A protein surface that mixes hydrophobic helices, charged side chains and polar loops poses a problem of matching: a binder has to cover the nonpolar parts while giving a partner to each polar group it takes out of water. The site considered here belongs to a relaxase/mobilization nuclease domain protein from Selenomonas, and the binder is a nanobody. All structures and effects on binding are a prediction model's estimates, presumably reasonable but not measured.

The target sequence is: MSIFSVENDRTGNSTYTLFEKILYVKKAYATSYDLMYGANVSITNTFDEMMMVKENAGQEEGKGYFHYVLSPEEADDCSVAQMYAVGCKVAEMIGCFEGHYQVLMTVHRDTPHIHAHFIANNIDDMTGLRMNLNRSRLMMLKQRVNEILQQEGVSLIRGFS

The starting nanobody is: AVQLQASGGGFVQPGGSLRLSCAASGFTISTAFMGWFRQAPGKEREFVSAISWSSSNTYYADSVKGRFTISRDNSKNTVYLQMNSLRAEDTATYYCAAIVTDPRNPGTVYGYWGQGTQVTVSS

A model of the two together, with the target as the first chain:
């Protein structure tokens, strides 16, 4: 089964770790420019653009972003190109899930298991309202990911086991 | 070879000031996001401040806003952290870091960390 996980660092993804997280997902030994995608955000100025949205909304404190990882089932033999295509669609979906959000997607191939990272601003860039990812919303998000995986011929993620 | 050399740490009394420097070699800071982080003994590393390649965009942790100022001098390829009104809780090893973009492949980045410089504020 494919895995779609929500990752939290030691701070619970506070705004204070956003710079470091962007550095991590863009690391040159794991990804490259042609394996990155920005929904509602440039891939070159991601940190600055995300912080500008937060500053304009007065929403700089506390939890600052969501970090997702999509790992296809290895038996699917997902190519780098297929992972990128799926990643772009998932990033666009996250970017319009119950609002309008900036999302950086990077495909990583530095381990035996190809995977995609998603860093999403939690502040709606049109309304300035904060997204709260409760269990119901996470279930709906995973269902939307599965719709994309099914369309792309990738193994579905399991529910909430 | 890319290097970041942080310096300017030392011992200071509460209420005092220090200026940290991060001298870069092997890349030009005018195309990089530059940041300062700190780590106290037994604690996780935490964000302090960042400056974008446009110096009009600076960022600060709440704990340092109004007391610390990040700046850069592109002619010296150096980023500074002016630390005023220092407190005991500012005692930490301070690290500079860079996200360096490839001009021909601008989404591709190299992440670099400098060696730390110790700041000690006696309570």
């Amino acid at each position: 089964m494919s895995i779609f996980s929500v990752e939290n660092d030691r701070t619970g993804n506070s705004t204070y770790t956003l710079f470091e997280k962007i550095l991590y997902v863009k690391k040159a030994y794991a990804t490259s420019y042609d394996l990155m995608y920005g929904a509602n955000v440039s891939i070159t100025n991601t940190f600055d653009e995300m912080m500008m949205v937060k500053e304009n909304a007065g929403q700089e404190e506390g939890k600052g972003y969501f970090h997702y990882v999509l790992s296809p089932e290895e038996a699917d033999d997902c190519s780098v190109a297929q992972m990128y295509a799926v990643g772009c669609k998932v990033a666009e979906m996250i970017g319009c899930f119950e609002g309008h959000y900036q999302v950086l997607m990077t495909v990583h191939r530095d381990t035996p298991h190809i995977h995609a990272h998603f860093i999403a601003n939690n502040i709606d860039d049109m309304t300035g309202l904060r997204m709260n990812l409760n269990r119901s919303r996470l279930m709906m998000l995973k269902q939307r990911v599965n719709e994309i995986l099914q369309q792309e011929g990738v193994s579905l993620i399991r529910g909430f086991s | 070879a890319v290097q970041l050399q942080a310096s300017g740490g030392g011992f200071v009394q509460p209420g005092g000031s220090l200026r940290l420097s991060c001298a870069a070699s092997g890349f030009t800071i005018s195309t990089a996001f530059m940041g300062w982080f700190r780590q106290a003994p037994g604690k996780e590393r935490e964000f302090v401040s960042a400056i974008s390649w446009s110096s009009s965009n600076t960022y600060y942790a709440d704990s340092v806003k109004g007391r610390f100022t990040i700046s850069r001098d592109n002619s010296k390829n150096t980023v500074y952290l002016q630390m005023n009104s220092l407190r005991a809780e500012d005692t930490a090893t301070y690290y500079c870091a860079a996200i360096v973009t490839d001009p021909r492949n601008p989404g591709t980045v190299y992440g670099y960390w400098g060696q730390g410089t110790q700041v000690t504020v006696s309570s």

Residues are numbered sequentially along each chain, without an antibody numbering scheme. Every mutation is in the binder, and each round is made from and compared with the working design, the best one so far.

Round 1 introduces M34F+T108N+V109S+Y110F. In CDR1, M34 only grazes target F19. In CDR3, T108 lies loosely near target Y33, V109 rests on target K26 and pairs its backbone with that of A28, and Y110 also leans on A28. The set is predicted to be strongly advantageous and becomes the working design. S109 now hydrogen-bonds to target K26 and the I43 backbone, F110 spreads over target A28, T31, S32 and M36, and N108 bonds to the target Y33 backbone. Binder P106 and G111 also gain backbone bonds. Serine's hydroxyl and a less polar ring plausibly seat the loop better, although this round cannot divide the credit.

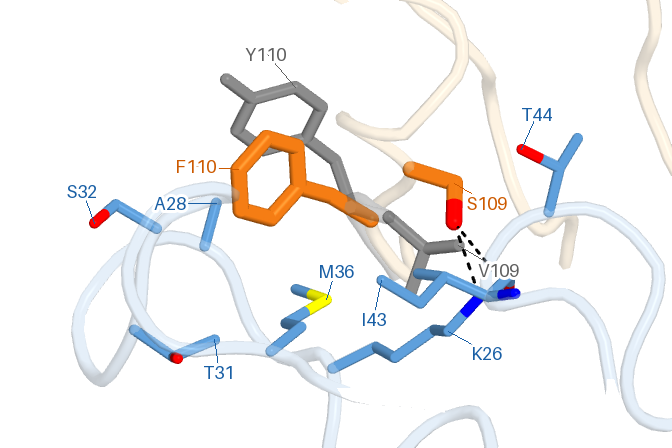
Y110F and V109S near target K26, A28, M36 and I43, with the old binder laid onto the new pose, old side chains gray, new ones orange and target residues blue. Each close-up shows one of several predicted models, with close polar atoms joined by dashes; only those that persist from model to model count as bonds in the text.

Round 2 makes Y59F in CDR2, where the tyrosine lies against target F47 and M51 and hydrogen-bonds to D48. The mutation is predicted to be damaging and is dropped. Phenylalanine keeps the nonpolar contacts but cannot bond to the carboxylate, which suggests that the hydroxyl is useful. Binder P106 and W113 lose contacts as well.

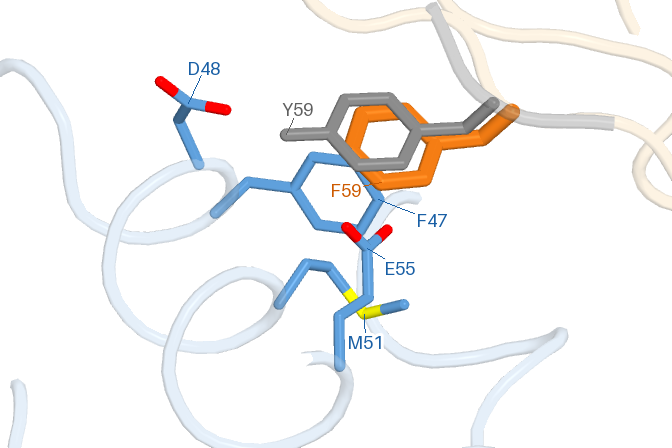
Y59F beside target F47, D48, M51 and E55.

In round 3, F34M+N108T restores two starting residues. F34 scarcely reaches target F19, while N108 touches target Y33 and bonds to its backbone. The pair is predicted to be advantageous, leaving a working design that differs from the start only by V109S+Y110F. M34 remains marginal, whereas T108 stays on target Y33 and makes a backbone hydrogen bond to T44. Binder F47, D62 and N105 also gain contacts. The benefit of round 1 therefore traces to binder position 109, 110 or both.

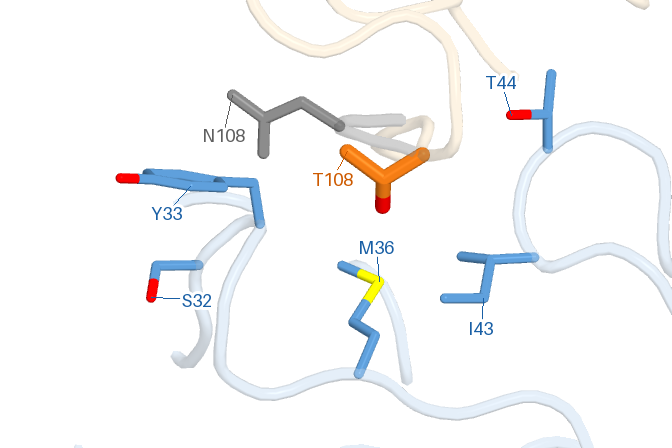
N108T among target S32, Y33, M36, I43 and T44.

Round 4 tries G35Q+F110N. G35 in CDR1 is just within reach of target F19, and F110 covers target A28, T31, S32, Y33 and M36. This is predicted to be severely damaging, and the pair is discarded. The nanobody can no longer be placed with confidence, so no new contacts can be read. Asparagine may be too small and polar to replace the ring, or glutamine may not fit where glycine sits.

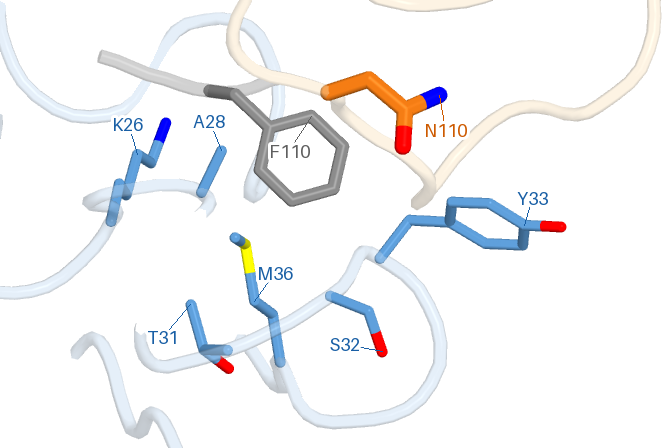
F110N at the patch formed by target A28, T31, S32, Y33 and M36.

Round 5 combines N57K+I99F. N57 in CDR2 hydrogen-bonds to target D48, and I99 in CDR3 sits on the helical residues F19, I22 and L23 of the target. The combination is predicted to be tolerated, with essentially no change, and is not adopted. K57 forms salt bridges with target D48 and E55, and F99 extends to target K26, while binder T101 leaves target T44. The contacts do not explain why these additions bring no net gain.

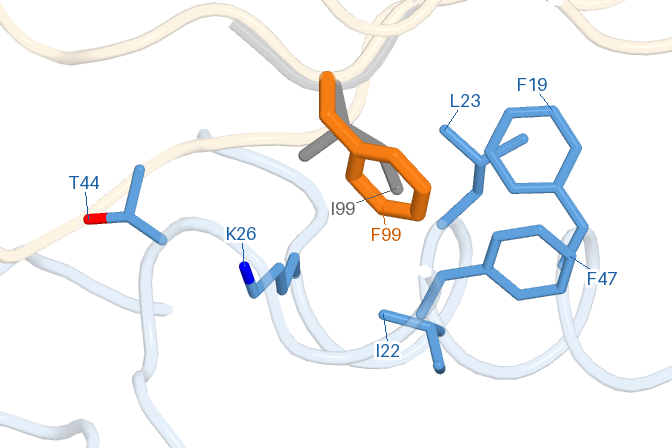
I99F facing target F19, I22, L23 and K26.

Round 6 applies Y59I+T108I+F110S. Y59 engages target F47, M51 and D48, T108 meets target Y33 and T44, and F110 occupies the target patch from A28 to M36. Heavy damage is predicted, and the working design stands. No reliable arrangement of the complex emerges. Removing two aromatic rings, along with the hydroxyl probed in round 2, probably weakens separate parts of the interface at once.

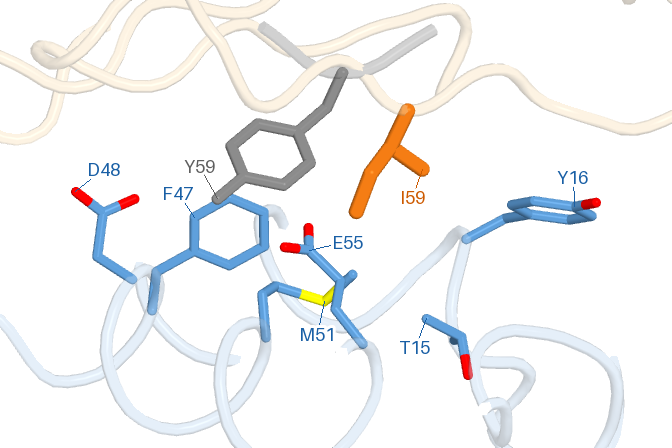
Y59I with target F47, D48, M51 and E55 nearby.

Round 7 revisits two of those positions with Y59K+T108L+G111F. Y59 and T108 have the partners just described, and G111 in CDR3 pairs its backbone with that of target K26. These mutations are also predicted to be very damaging and are set aside. The binding geometry becomes uncertain, so any cause is conjecture: lysine replaces neither tyrosine's ring nor its hydroxyl, and a bulky residue 111 could keep the two backbones apart.

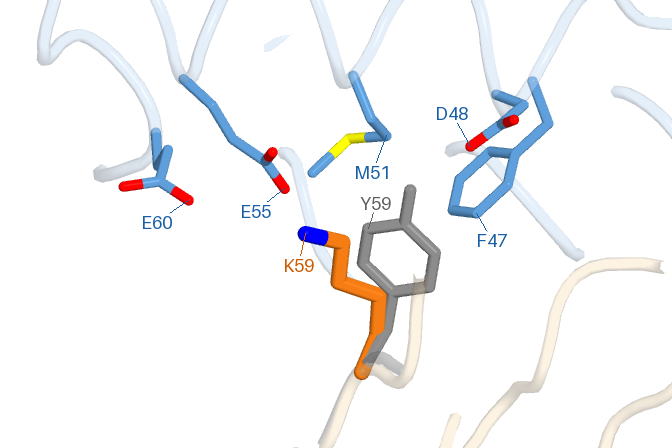
Y59K, laid onto the earlier design's pose, near target F47, D48, M51 and E55.

Round 8 brings N57R+I99L+F110L. N57 bonds to target D48, I99 lies on target F19, I22 and L23, and F110 covers the patch around target M36. The trio is predicted to be advantageous and is carried forward. R57 lies along target D48 and forms salt bridges with both D48 and E55. L99 adds target K26 to the helix contacts, L110 retains most of the ring's partners, and binder G111 gains a backbone bond to target A28. Charge pairing and a better aliphatic fit may both contribute, though the same salt bridges accompany no improvement in round 5.

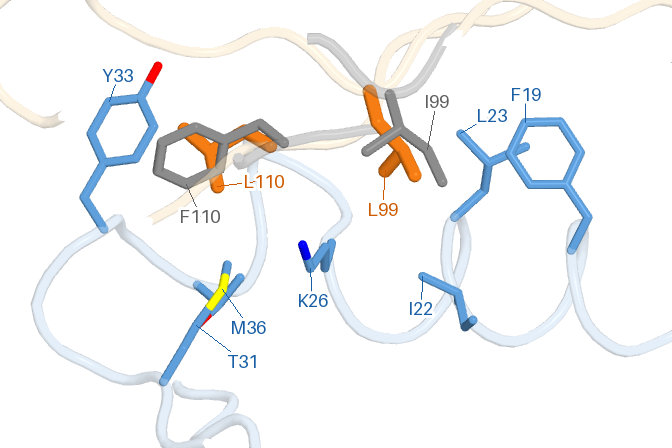
F110L and I99L against target F19, L23, K26, T31 and M36.

Round 9 replaces three glycines through G35S+G107R+G111N. G35 brushes target F19, G107 makes a backbone bond to target T44, and G111 bonds to the backbones of target K26 and A28. The result is predicted to be severely damaging and is not kept. The model finds no trustworthy placement for this variant. Glycine permits tight turns and close approaches, and at least one of these positions may need that freedom.

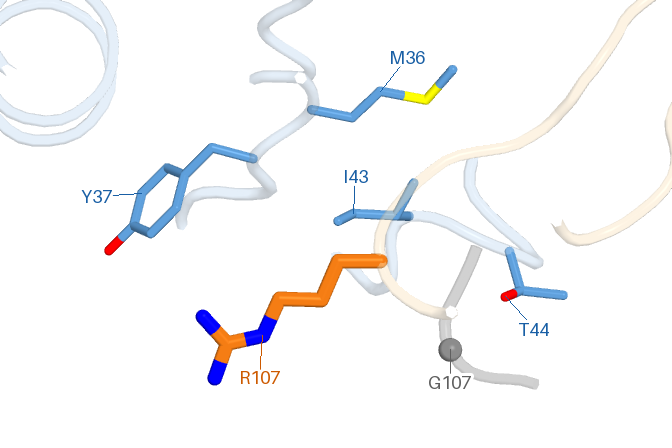
G107R, laid onto the earlier design's pose, beside target M36, Y37, I43 and T44.

Round 10 tests L99N+D102N in CDR3, where L99 contacts target F19, I22, L23 and K26, and D102 rests against target Y33. The pair is predicted to be strongly damaging and is rejected. N99 hydrogen-bonds to target K26 but gives up the nonpolar contacts, and N102 has no lasting partner. Uncovering the hydrophobic helix face is a likely cause, although the change at binder position 102 may share the blame.

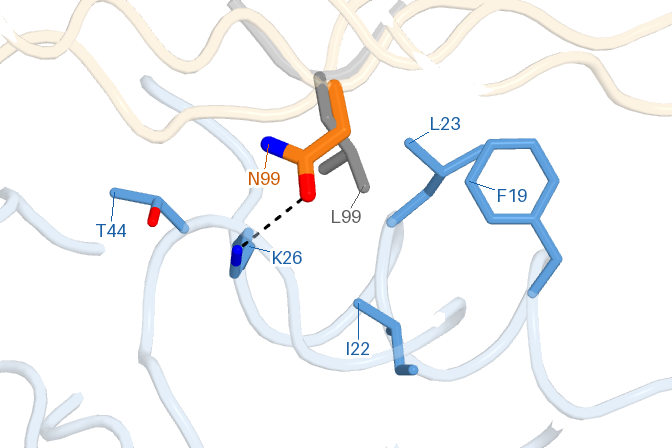
L99N opposite target F19, I22, L23 and K26.

Round 11 makes R57G alone, at the arginine that pairs with target D48 and E55. The prediction is that this is damaging, so arginine stays. Glycine makes no stable contact with the target and no other contacts change, which points to a real contribution, within the model, from the long cationic side chain.

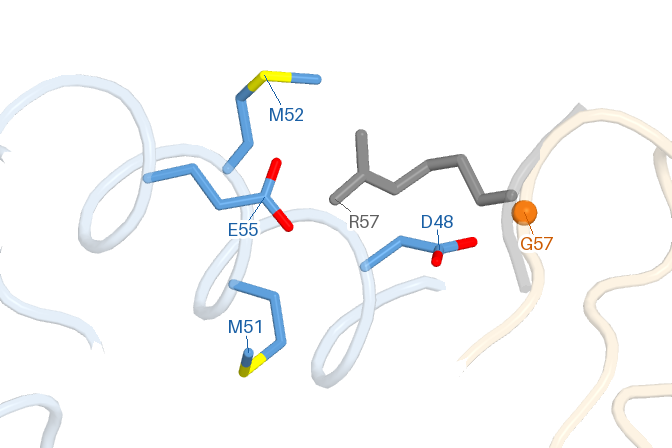
R57G near target D48, M51, M52 and E55.

In round 12 the mutations are A50M+T101L. A50 in CDR2 sits against target F19, and T101 in CDR3 only skims target T44. Together they are predicted to be highly damaging, and neither is retained. The complex is no longer modelled with confidence. Since alanine already reaches the target ring, methionine may simply lack room, but the leucine cannot be cleared.

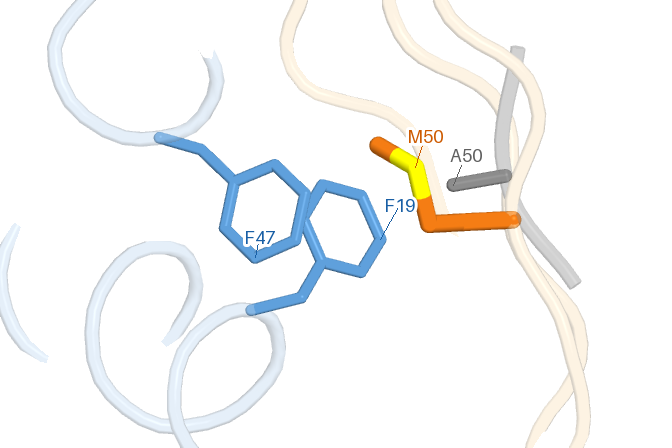
A50M next to target F19 and F47.

Round 13 spans all three CDRs with F33L+S52G+L99F+P106R. Binder F33 touches target F19, F47 and D48, S52 hardly meets target D48, L99 covers the helix face, and P106 bonds through its backbone to target T44. The set is predicted to be tolerated, with a neutral effect that leaves the working design in place. L33 keeps both aromatic partners, F99 matches leucine's contacts, R106 preserves the backbone bond, and G52 has no steady contact. Retaining hydrophobic character and backbone bonding probably accounts for this, though opposing effects could also cancel.

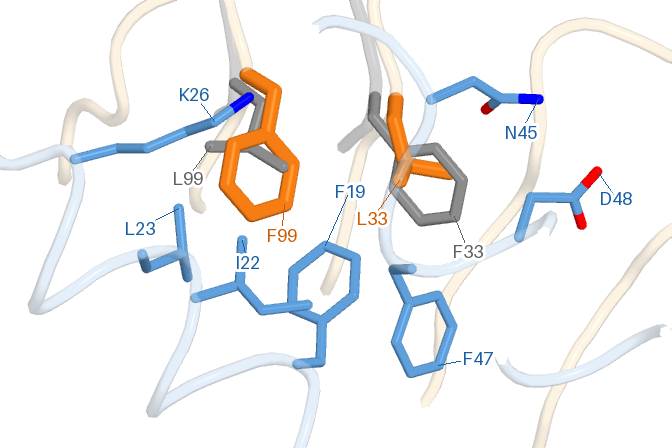
L99F and F33L around target F19, L23, K26, F47 and D48.

Round 14 changes only the proline whose backbone bonds to target T44, through P106Q. This is predicted to be advantageous, and glutamine joins the working design. Q106 keeps the same bond, while binder T108 gains one to the target Y33 backbone and binder N105 loses its contact with that tyrosine. Releasing proline's constraint may let the loop settle. The same shifts accompany R106 in round 13, where other mutations might mask a benefit, so the explanation is tentative.

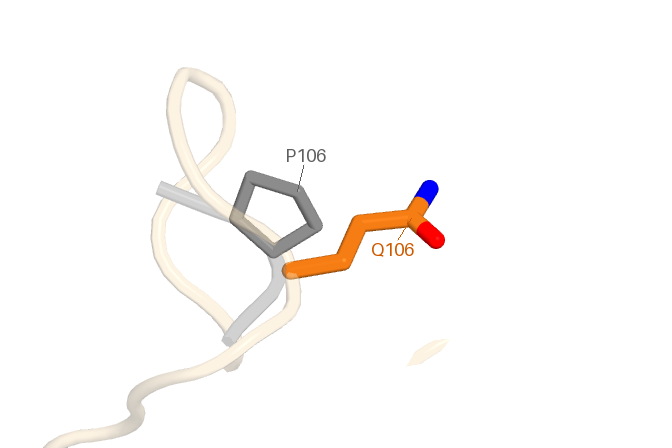
P106Q, with no target residue close enough to be drawn.

Round 15 returns two positions to their starting residues with R57N+S109V. R57 contacts target M52 and pairs with D48 and E55, and S109 hydrogen-bonds to target K26. The reversion is predicted to be very damaging and is abandoned. N57 hardly reaches target D48, and V109 lies against target T44, which loses its bonds to the backbones of binder Q106 and G107. Lost charge pairing and a displaced loop probably both matter.

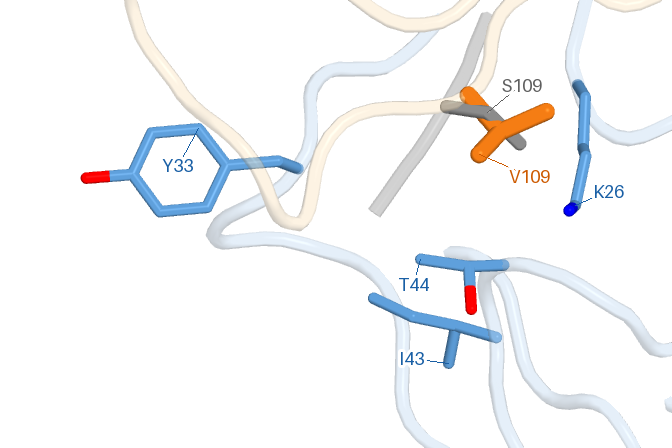
S109V among target K26, Y33, I43 and T44.

Round 16 introduces W53F+V100I. W53 in CDR2 hydrogen-bonds to target N45, and V100 in CDR3 lightly touches target Y33. Conservative as they look, the mutations are predicted to be strongly damaging and are not kept. F53 only grazes target T44 and N45, and I100 remains peripheral. Loss of the indole hydrogen-bond donor is the more visible explanation, but neither mutation is tested alone.

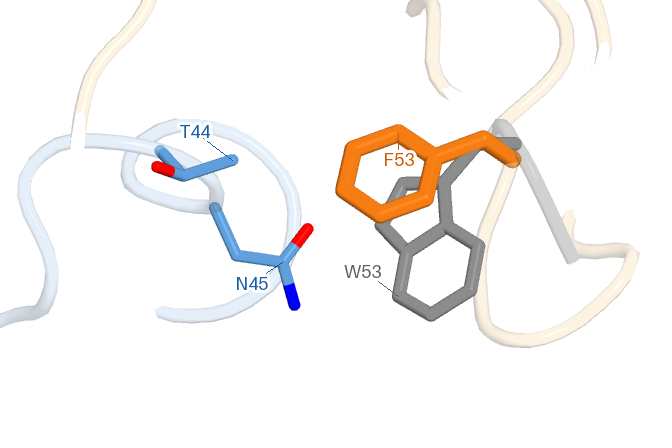
W53F beside target T44 and N45.

The best design overall is that of round 14, which carries N57R+I99L+P106Q+V109S+Y110L relative to the start. It is predicted to be far better than the starting nanobody, and its interface is modelled with confidence.

Its sequence is: AVQLQASGGGFVQPGGSLRLSCAASGFTISTAFMGWFRQAPGKEREFVSAISWSSSRTYYADSVKGRFTISRDNSKNTVYLQMNSLRAEDTATYYCAALVTDPRNQGTSLGYWGQGTQVTVSS

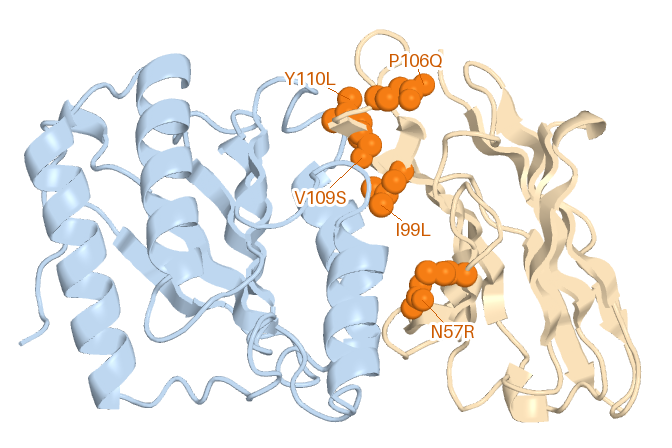
The whole final complex, with the target pale blue, the binder pale orange and side chains that differ from the start as orange spheres.

The predictions favor a binder that covers target F19, I22 and L23 with hydrophobic side chains. Leucine, isoleucine or phenylalanine serves at binder position 99, supported by binder F33, F37, F47, A50 and W113. Around target D48 and E55 they favor arginine at position 57 and tyrosine, with its hydroxyl, at 59. Binder W53 supplies a hydrogen bond to target N45, and framework E44 and R45 pair with target R10 and E20.

Along the target loops, the favored CDR3 has serine at 109 to bond with target K26, leucine or phenylalanine at 110, and glutamine in preference to proline at 106, with its backbone free to bond to target T44, K26 and A28. The predictions argue against polar residues at binder positions 99 and 110, against losing the hydrogen-bonding groups at 53, 57 and 59, and against enlarging binder G35, A50, G107 or G111. Of these cautions, only those at 57 and 59 rest on single mutations, and the rest are inferred from combinations.